Designing a minibinder against aminomethyltransferase

The surface we are looking at is a stretch of beta strands and neighbouring loops on an aminomethyltransferase from the Terrabacteria group. It mixes hydrophobic side chains with polar groups and exposed backbone, and a 94-residue helical minibinder lies across it. All structures here are computed, and each replacement's effect is inferred from a predicted interface rather than measured.

Here is the target: MVVGLQGLGRRAARHGYPVVGGTAADAPTVGHVTSGAPSPTLGYPVAMAYVTPEVSGVGTELAVDVRGRREPVRVVALPFYRRPDKG

And here is our starting binder: SKLLSKKQLDMLKLELSFFYFLVKLMDKKAAKTFAKLADKAISDAKKGKSFKDVMKDGKKFYQKTAKDYIKKNGIKNEDLDDVDMNEKDIAKMP

In silico complex, binder last:
């Protein structure tokens, strides 16, 4: 499933970075990042990612594996805008 | 080789919609400009242009919009080189 990720640290995630079940070294891989950017209005980095359905719930705390470092993130609702907005 | 799969097109549209939302949070007028860049990016991708090339203008526009927003609002500088619109991975989708 495609979800939004709120970064809980300062680094934006990049495409292809693994999404893992938490910051523990043995946390299982549950997906991967597809895109990311800092957001000055939100004040934190955001990303899109594919994850397994089991961890796709809004509020789920996960991590992104950035070259062996487990950067904490939280699942957020994706912006659902289609152009024009349909629902 | 140059044919755009449905999965690639859907993902391209989803990525552009995500960044449209982020631009809209910064500046509603900028979001209208970004929407035009997104339409052009989709059209160019359908014509076989690389996803890196079609996303380039949108990426630069996001960076400029964010830079202007940061300066106008006195916010700490952010590393705007961290914008990643997935142009490489979309190109690899089946």
């Amino acid at each position: 499933m495609v979800v939004g990720l709120q970064g809980l640290g300062r680094r934006a995630a990049r495409h292809g970075y693994p999404v893992v079940g938490g910051t523990a070294a043995d946390a299982p891989t549950v997906g991967h990042v597809t895109s990311g950017a800092p957001s000055p209005t939100l004040g934190y980095p955001v990303a899109m990612a594919y994850v397994t359905p089991e961890v796709s719930g809004v509020g789920t705390e996960l991590a992104v594996d950035v070259r062996g470092r487990r950067e904490p993130v939280r699942v957020v609702a994706l912006p659902f805008y289609r152009r024009p907005d349909k629902g | 080789s140059k044919l755009l799969s449905k999965k690639q097109l859907d993902m391209l549209k989803l990525e552009l919609s995500f960044f449209y939302f982020l631009v809209k949070l910064m500046d509603k007028k900028a979001a209208k400009t970004f929407a035009k860049l997104a339409d052009k990016a989709i059209s160019d991708a359908k014509k076989g242009k690389s996803f890196k090339d079609v996303m380039k203008d949108g990426k630069k526009f996001y960076q400029k919009t964010a830079k202007d927003y940061i300066k106008k609002n006195g916010i700490k500088n952010e590393d705007l080189d961290d914008v990643d619109m997935n142009e490489k991975d979309i190109a690899k989708m089946p």

From the binder's first helix, Phe18 rests on target Val46, Ala47, Met48 and Pro79. The third helix covers target Pro40, and the following loop reaches target Arg14 and His15. Each candidate is built on, and compared with, the best design so far, which we call the template.

Consider Leu14 to Met with Phe21 to Trp, which leaves predicted binding about the same. In the first helix, Met14 keeps leucine's contacts with target Val2 and Met48, while the ring at 21 moves from target Pro79 to Leu42. Both sites seem to tolerate another hydrophobic residue. We keep the template.

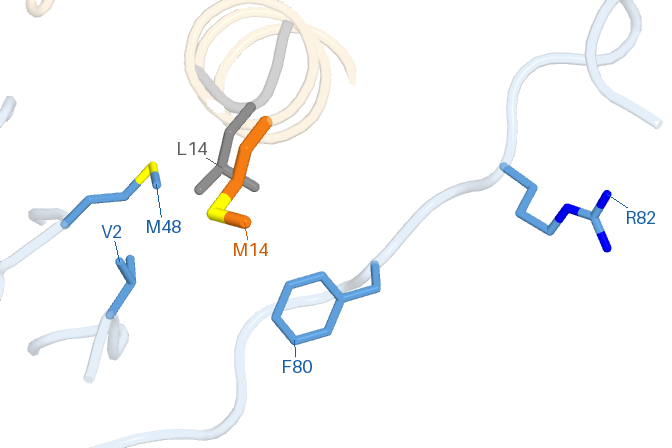
Leu14 to Met, with the old side chain gray, the new one orange, and target residues, including Val2 and Met48, blue. Dashes in these pictures mark polar contacts in a single prediction; the text follows the consensus of the predictions, so the two can differ.

Changing Tyr62 to Trp and Asp84 to Thr makes little difference to modelled binding. The pose shifts, the third helix loses Tyr62's hydrogen bond to target Pro38, and the loop loses Asp84's bonds to target His15 and Gly36. New first-helix contacts may compensate. The template stays.

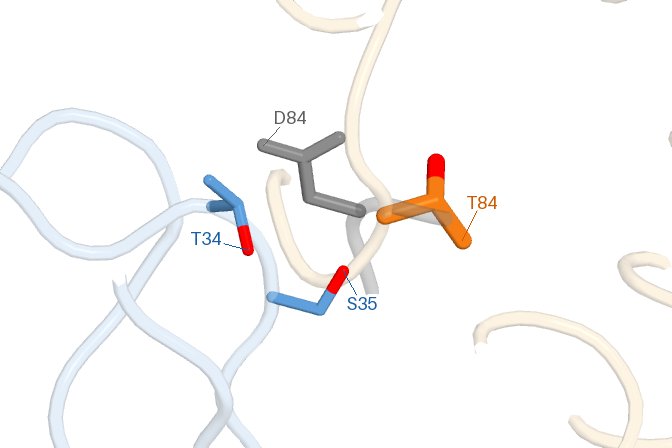
Asp84 to Thr near target Thr34 and Ser35, with the old binder laid onto the new pose.

Predicted binding under Ser17 to Asp and Tyr20 to Arg is improved. Neither first-helix position grips the target before or after, so direct contacts don't explain this. Elsewhere, binder Glu78 gains contact with target Pro38, and binder Asp81 a backbone hydrogen bond to target Arg14. This becomes the template.

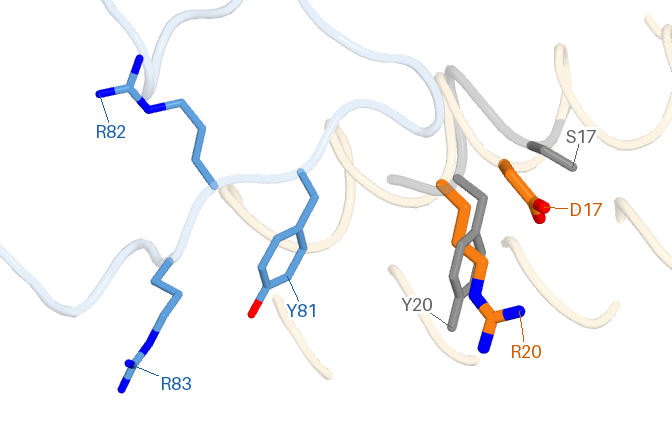
Ser17 to Asp and Tyr20 to Arg, near target Tyr81, Arg82 and Arg83.

Within the binder's loop, Asp81 to Trp with Asp84 to Phe decreases predicted affinity. Hydrogen bonds to target Arg14, His15 and Gly36 disappear and the pose shifts. Two bulky rings probably suit this polar edge poorly, and we keep neither.

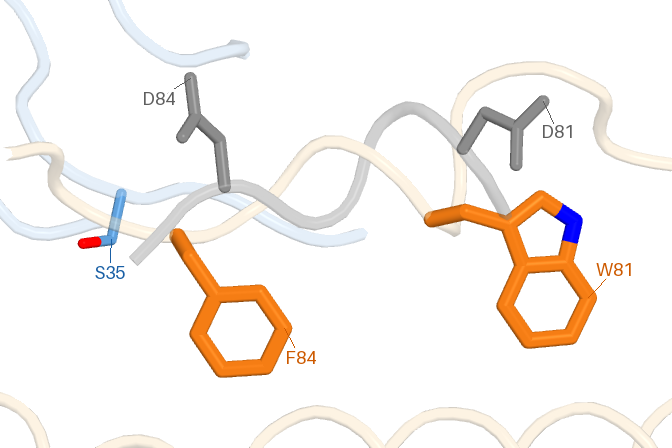
Asp81 to Trp and Asp84 to Phe with target Ser35, the old binder laid onto the new pose.

Now consider Tyr62 to Asp with Asp89 to Tyr, which is expected to worsen binding greatly. In the template, Tyr62 lies against target Ala37, while Asp89, in the fourth helix, hydrogen-bonds to target His15 and His32. The candidate cannot be placed reliably, so we can only suspect that losing these interactions is responsible.

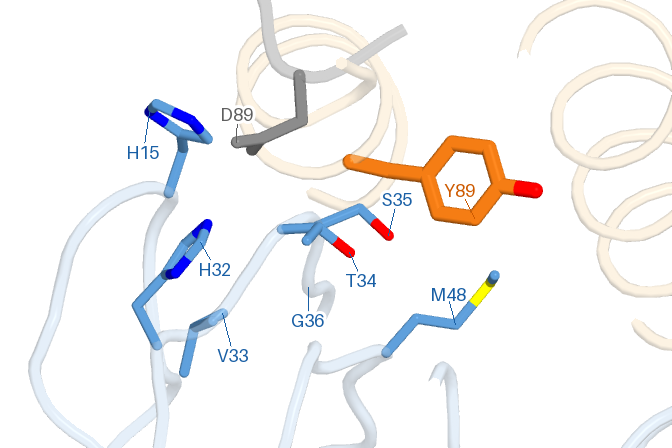
Asp89 to Tyr laid onto the earlier pose, near target His15, His32 and Thr34.

Changing Phe18 to Tyr and Leu80 to Ile makes predicted binding weaker. Tyr18 still covers target Val46, Ala47 and Met48, even adding a hydrogen bond to Ala47's backbone, while loop position 80 only grazes target Pro38 either way. Burying a hydroxyl may cost more than that bond repays.

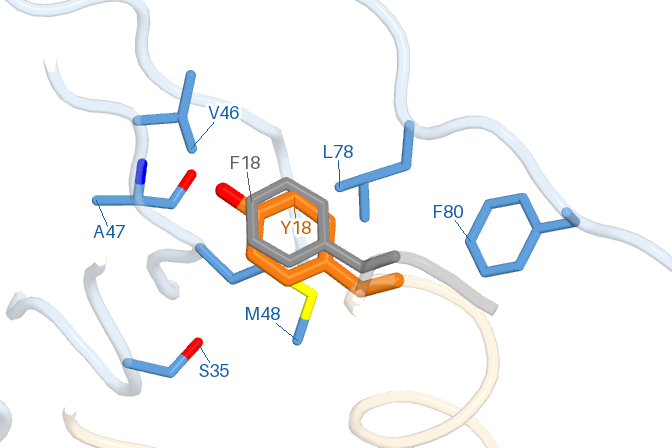
Phe18 to Tyr beside target Val46, Ala47 and Met48.

Modelled binding under Glu15 to Val and Phe18 to Leu is impaired. In the first helix, Val15 touches target Met48 but cannot make glutamate's hydrogen bond to target Ser35. Leu18 reaches target Met48 and Phe80 but leaves Val46 and Ala47, perhaps because it lacks the ring's breadth.

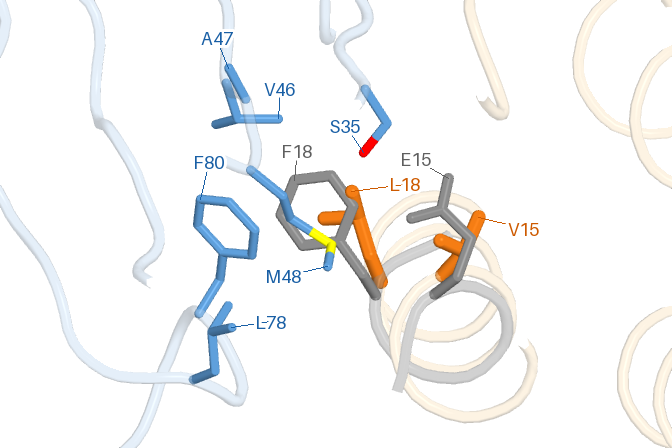
Glu15 to Val and Phe18 to Leu, with target Ser35, Val46, Met48 and Phe80.

Within the binder, Phe19 to Ile with Asp82 to Trp lowers expected affinity. Phe19's first-helix contacts with target Ser35 and Ala37 go, as does the loop's salt bridge from Asp82 to target Arg14. Neither newcomer settles against the target, and the pose shifts. Either loss could matter.

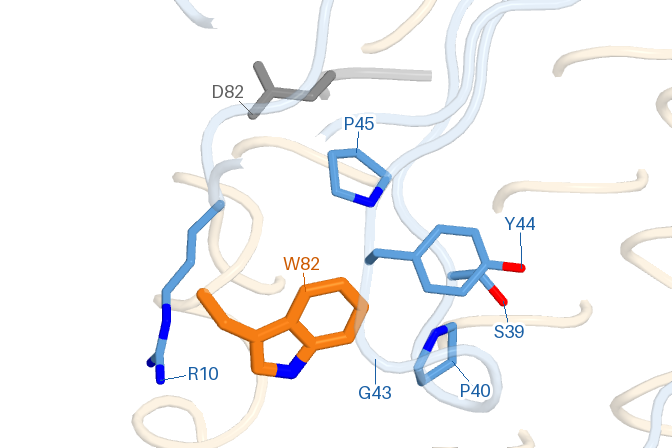
Asp82 to Trp near target Arg10, Pro40 and Tyr44, with the old binder laid onto the new pose.

Take Glu15 to Ala with Tyr69 to Leu, which worsens predicted binding. Alanine gives up the bond to target Ser35, and in the third helix leucine only brushes target Pro40 and Thr41, where tyrosine sat snugly. Aromatic rings stack well on proline, which may be part of the explanation.

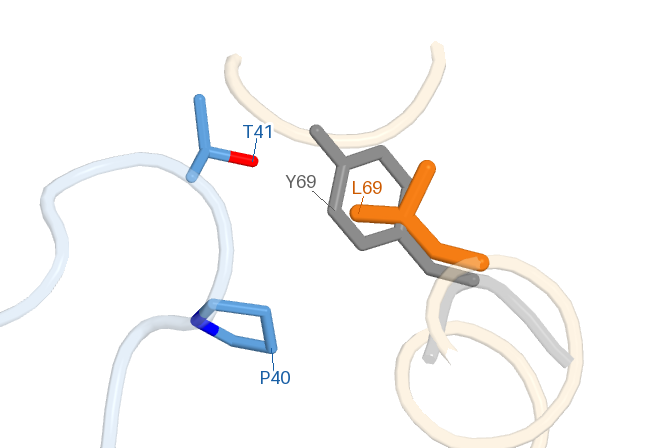
Tyr69 to Leu beside target Pro40 and Thr41.

Changing Asp17 back to Ser, together with Val54 to Ile, makes modelled binding stronger. Neither position holds a lasting target contact before or after. Isoleucine might improve the binder's own packing around its third helix, but that is conjecture. We carry both forward.

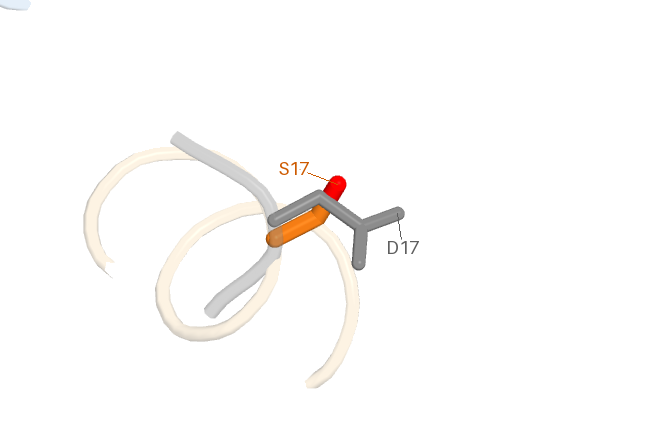
Asp17 to Ser, with no target residue close enough to draw.

Predicted binding under Phe19 to Val and Asp84 to Glu is weakened. The longer Glu84 forms a salt bridge with target Arg14 but loses the hydrogen bond to target His15's backbone. Val19 falls short of target Ala37, which phenylalanine reached. Apparently a new salt bridge does not offset the losses.

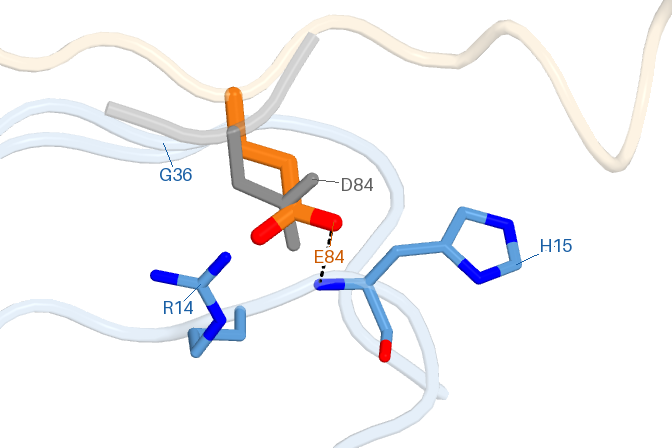
Asp84 to Glu with target Arg14, His15 and Gly36.

Within the binder, Arg20 back to Tyr with Ala91 to Lys increases predicted affinity. Where arginine found no stable partner, Tyr20 lies against target Tyr81 and Arg83, plausibly a better setting for a ring than for another positive charge. Position 91, in the fourth helix, stays off the target but may contribute indirectly. Both enter the template.

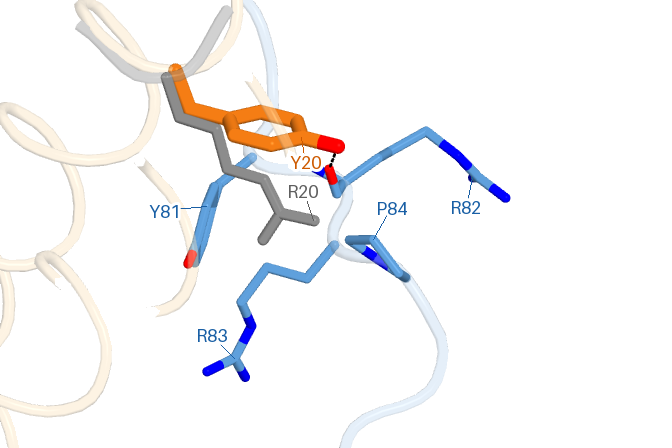
Arg20 to Tyr beside target Tyr81 and Arg83.

Consider Leu16 to Val with Ile75 to Leu, which is expected to worsen binding. Loop residue 75 loses most of its contact with target Pro40. Position 16 makes no lasting contact either way, though valine's poorer fit to helices could unsettle the first helix.

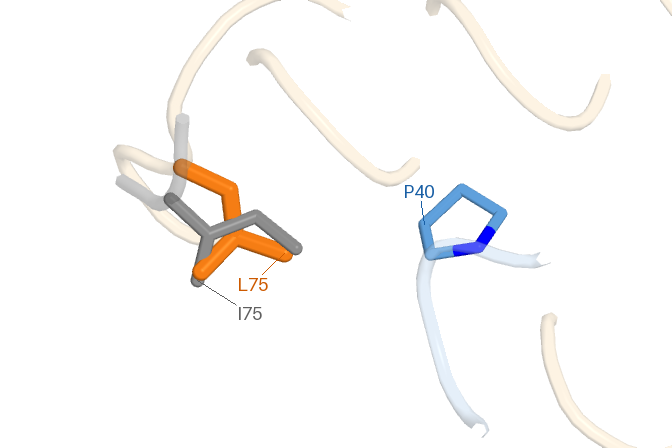
Ile75 to Leu beside target Pro40.

Changing Phe18 to His and Asp89 to Gly makes predicted binding far worse. His18 hydrogen-bonds to target Ser35 and keeps Met48, but abandons Val46, Ala47 and Pro79. Gly89 loses aspartate's hold on target His32 and Thr34. A hydrophobic anchor and a polar one seem to weaken together.

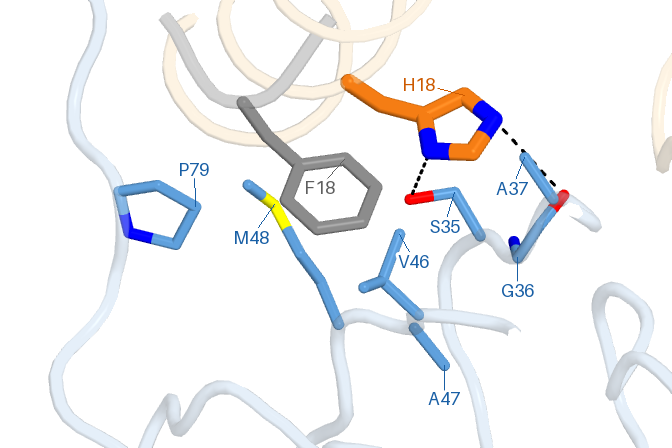
Phe18 to His among target Ser35, Val46, Met48 and Pro79.

Computed binding under Leu25 to Met and Asp81 to Tyr is severely impaired. In the first helix, Met25 retains leucine's contacts with target Thr41 and Leu42, while the new tyrosine loses the backbone bond to target Arg14. That points toward the loop replacement, without isolating it.

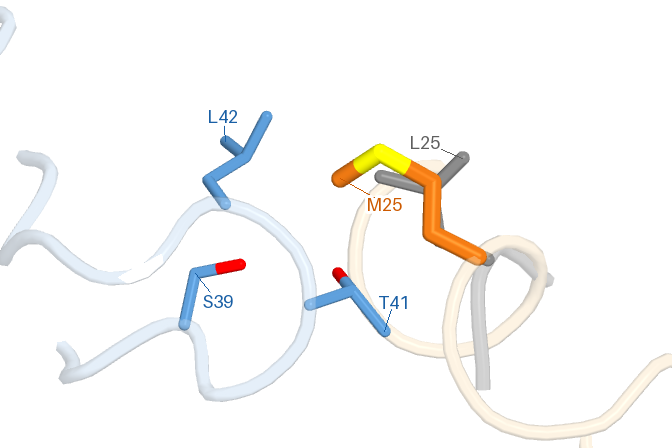
Leu25 to Met beside target Ser39, Thr41 and Leu42.

Within the binder, Glu78 to Lys with Asp89 to Pro decreases modelled affinity. Loop residue 78 lets go of target Pro38, position 89 releases target His32 and Thr34, and the pose shifts. Proline cannot supply aspartate's side-chain hydrogen bond and may also reshape the fourth helix.

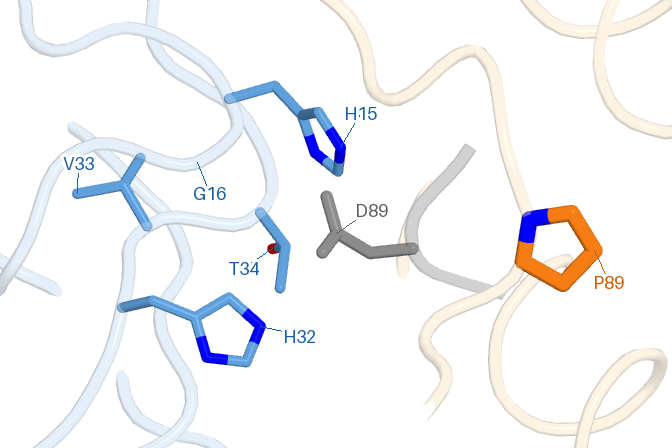
Asp89 to Pro near target His15, His32 and Thr34.

Our best design, then, is the template that gained Tyr20 and Lys91: SKLLSKKQLDMLKLELSFFYFLVKLMDKKAAKTFAKLADKAISDAKKGKSFKDIMKDGKKFYQKTAKDYIKKNGIKNEDLDDVDMNEKDIKKMP

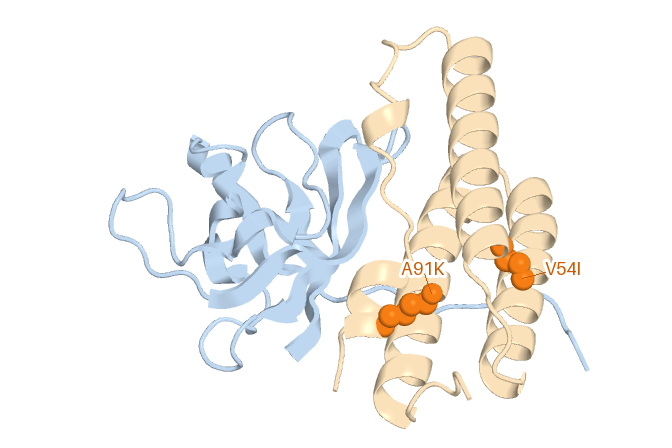
The final complex, with the target pale blue, the binder pale orange, and side chains that differ from the start as orange spheres.

Its predicted binding is far better than at the start. Yet positions 17 and 20 are back where they began, leaving only Val54 to Ile and Ala91 to Lys. Neither holds a target contact, so their benefit is presumably indirect.

What does this target want? Replacements come in pairs here, so lessons about single positions are inferences. In the binder's first helix, the predictions favor Phe18 on the hydrophobic patch around target Val46 and Met48, Glu15 and Phe19 beside target Ser35, and Tyr20 against target Tyr81 and Arg83. They favor binder Tyr69 and Ile75 around target Pro40, and aspartates along the polar edge, at binder positions 81 and 82 for target Arg14 and at 89 for target His32.

Binder positions 14 and 21 tolerate the hydrophobic alternatives tried, and Trp62 with Thr84 is also accepted. The predictions disfavor a smaller or more polar residue at 18, losing the ring at 19, trading the loop's aspartates for bulky aromatics, and giving up Asp89.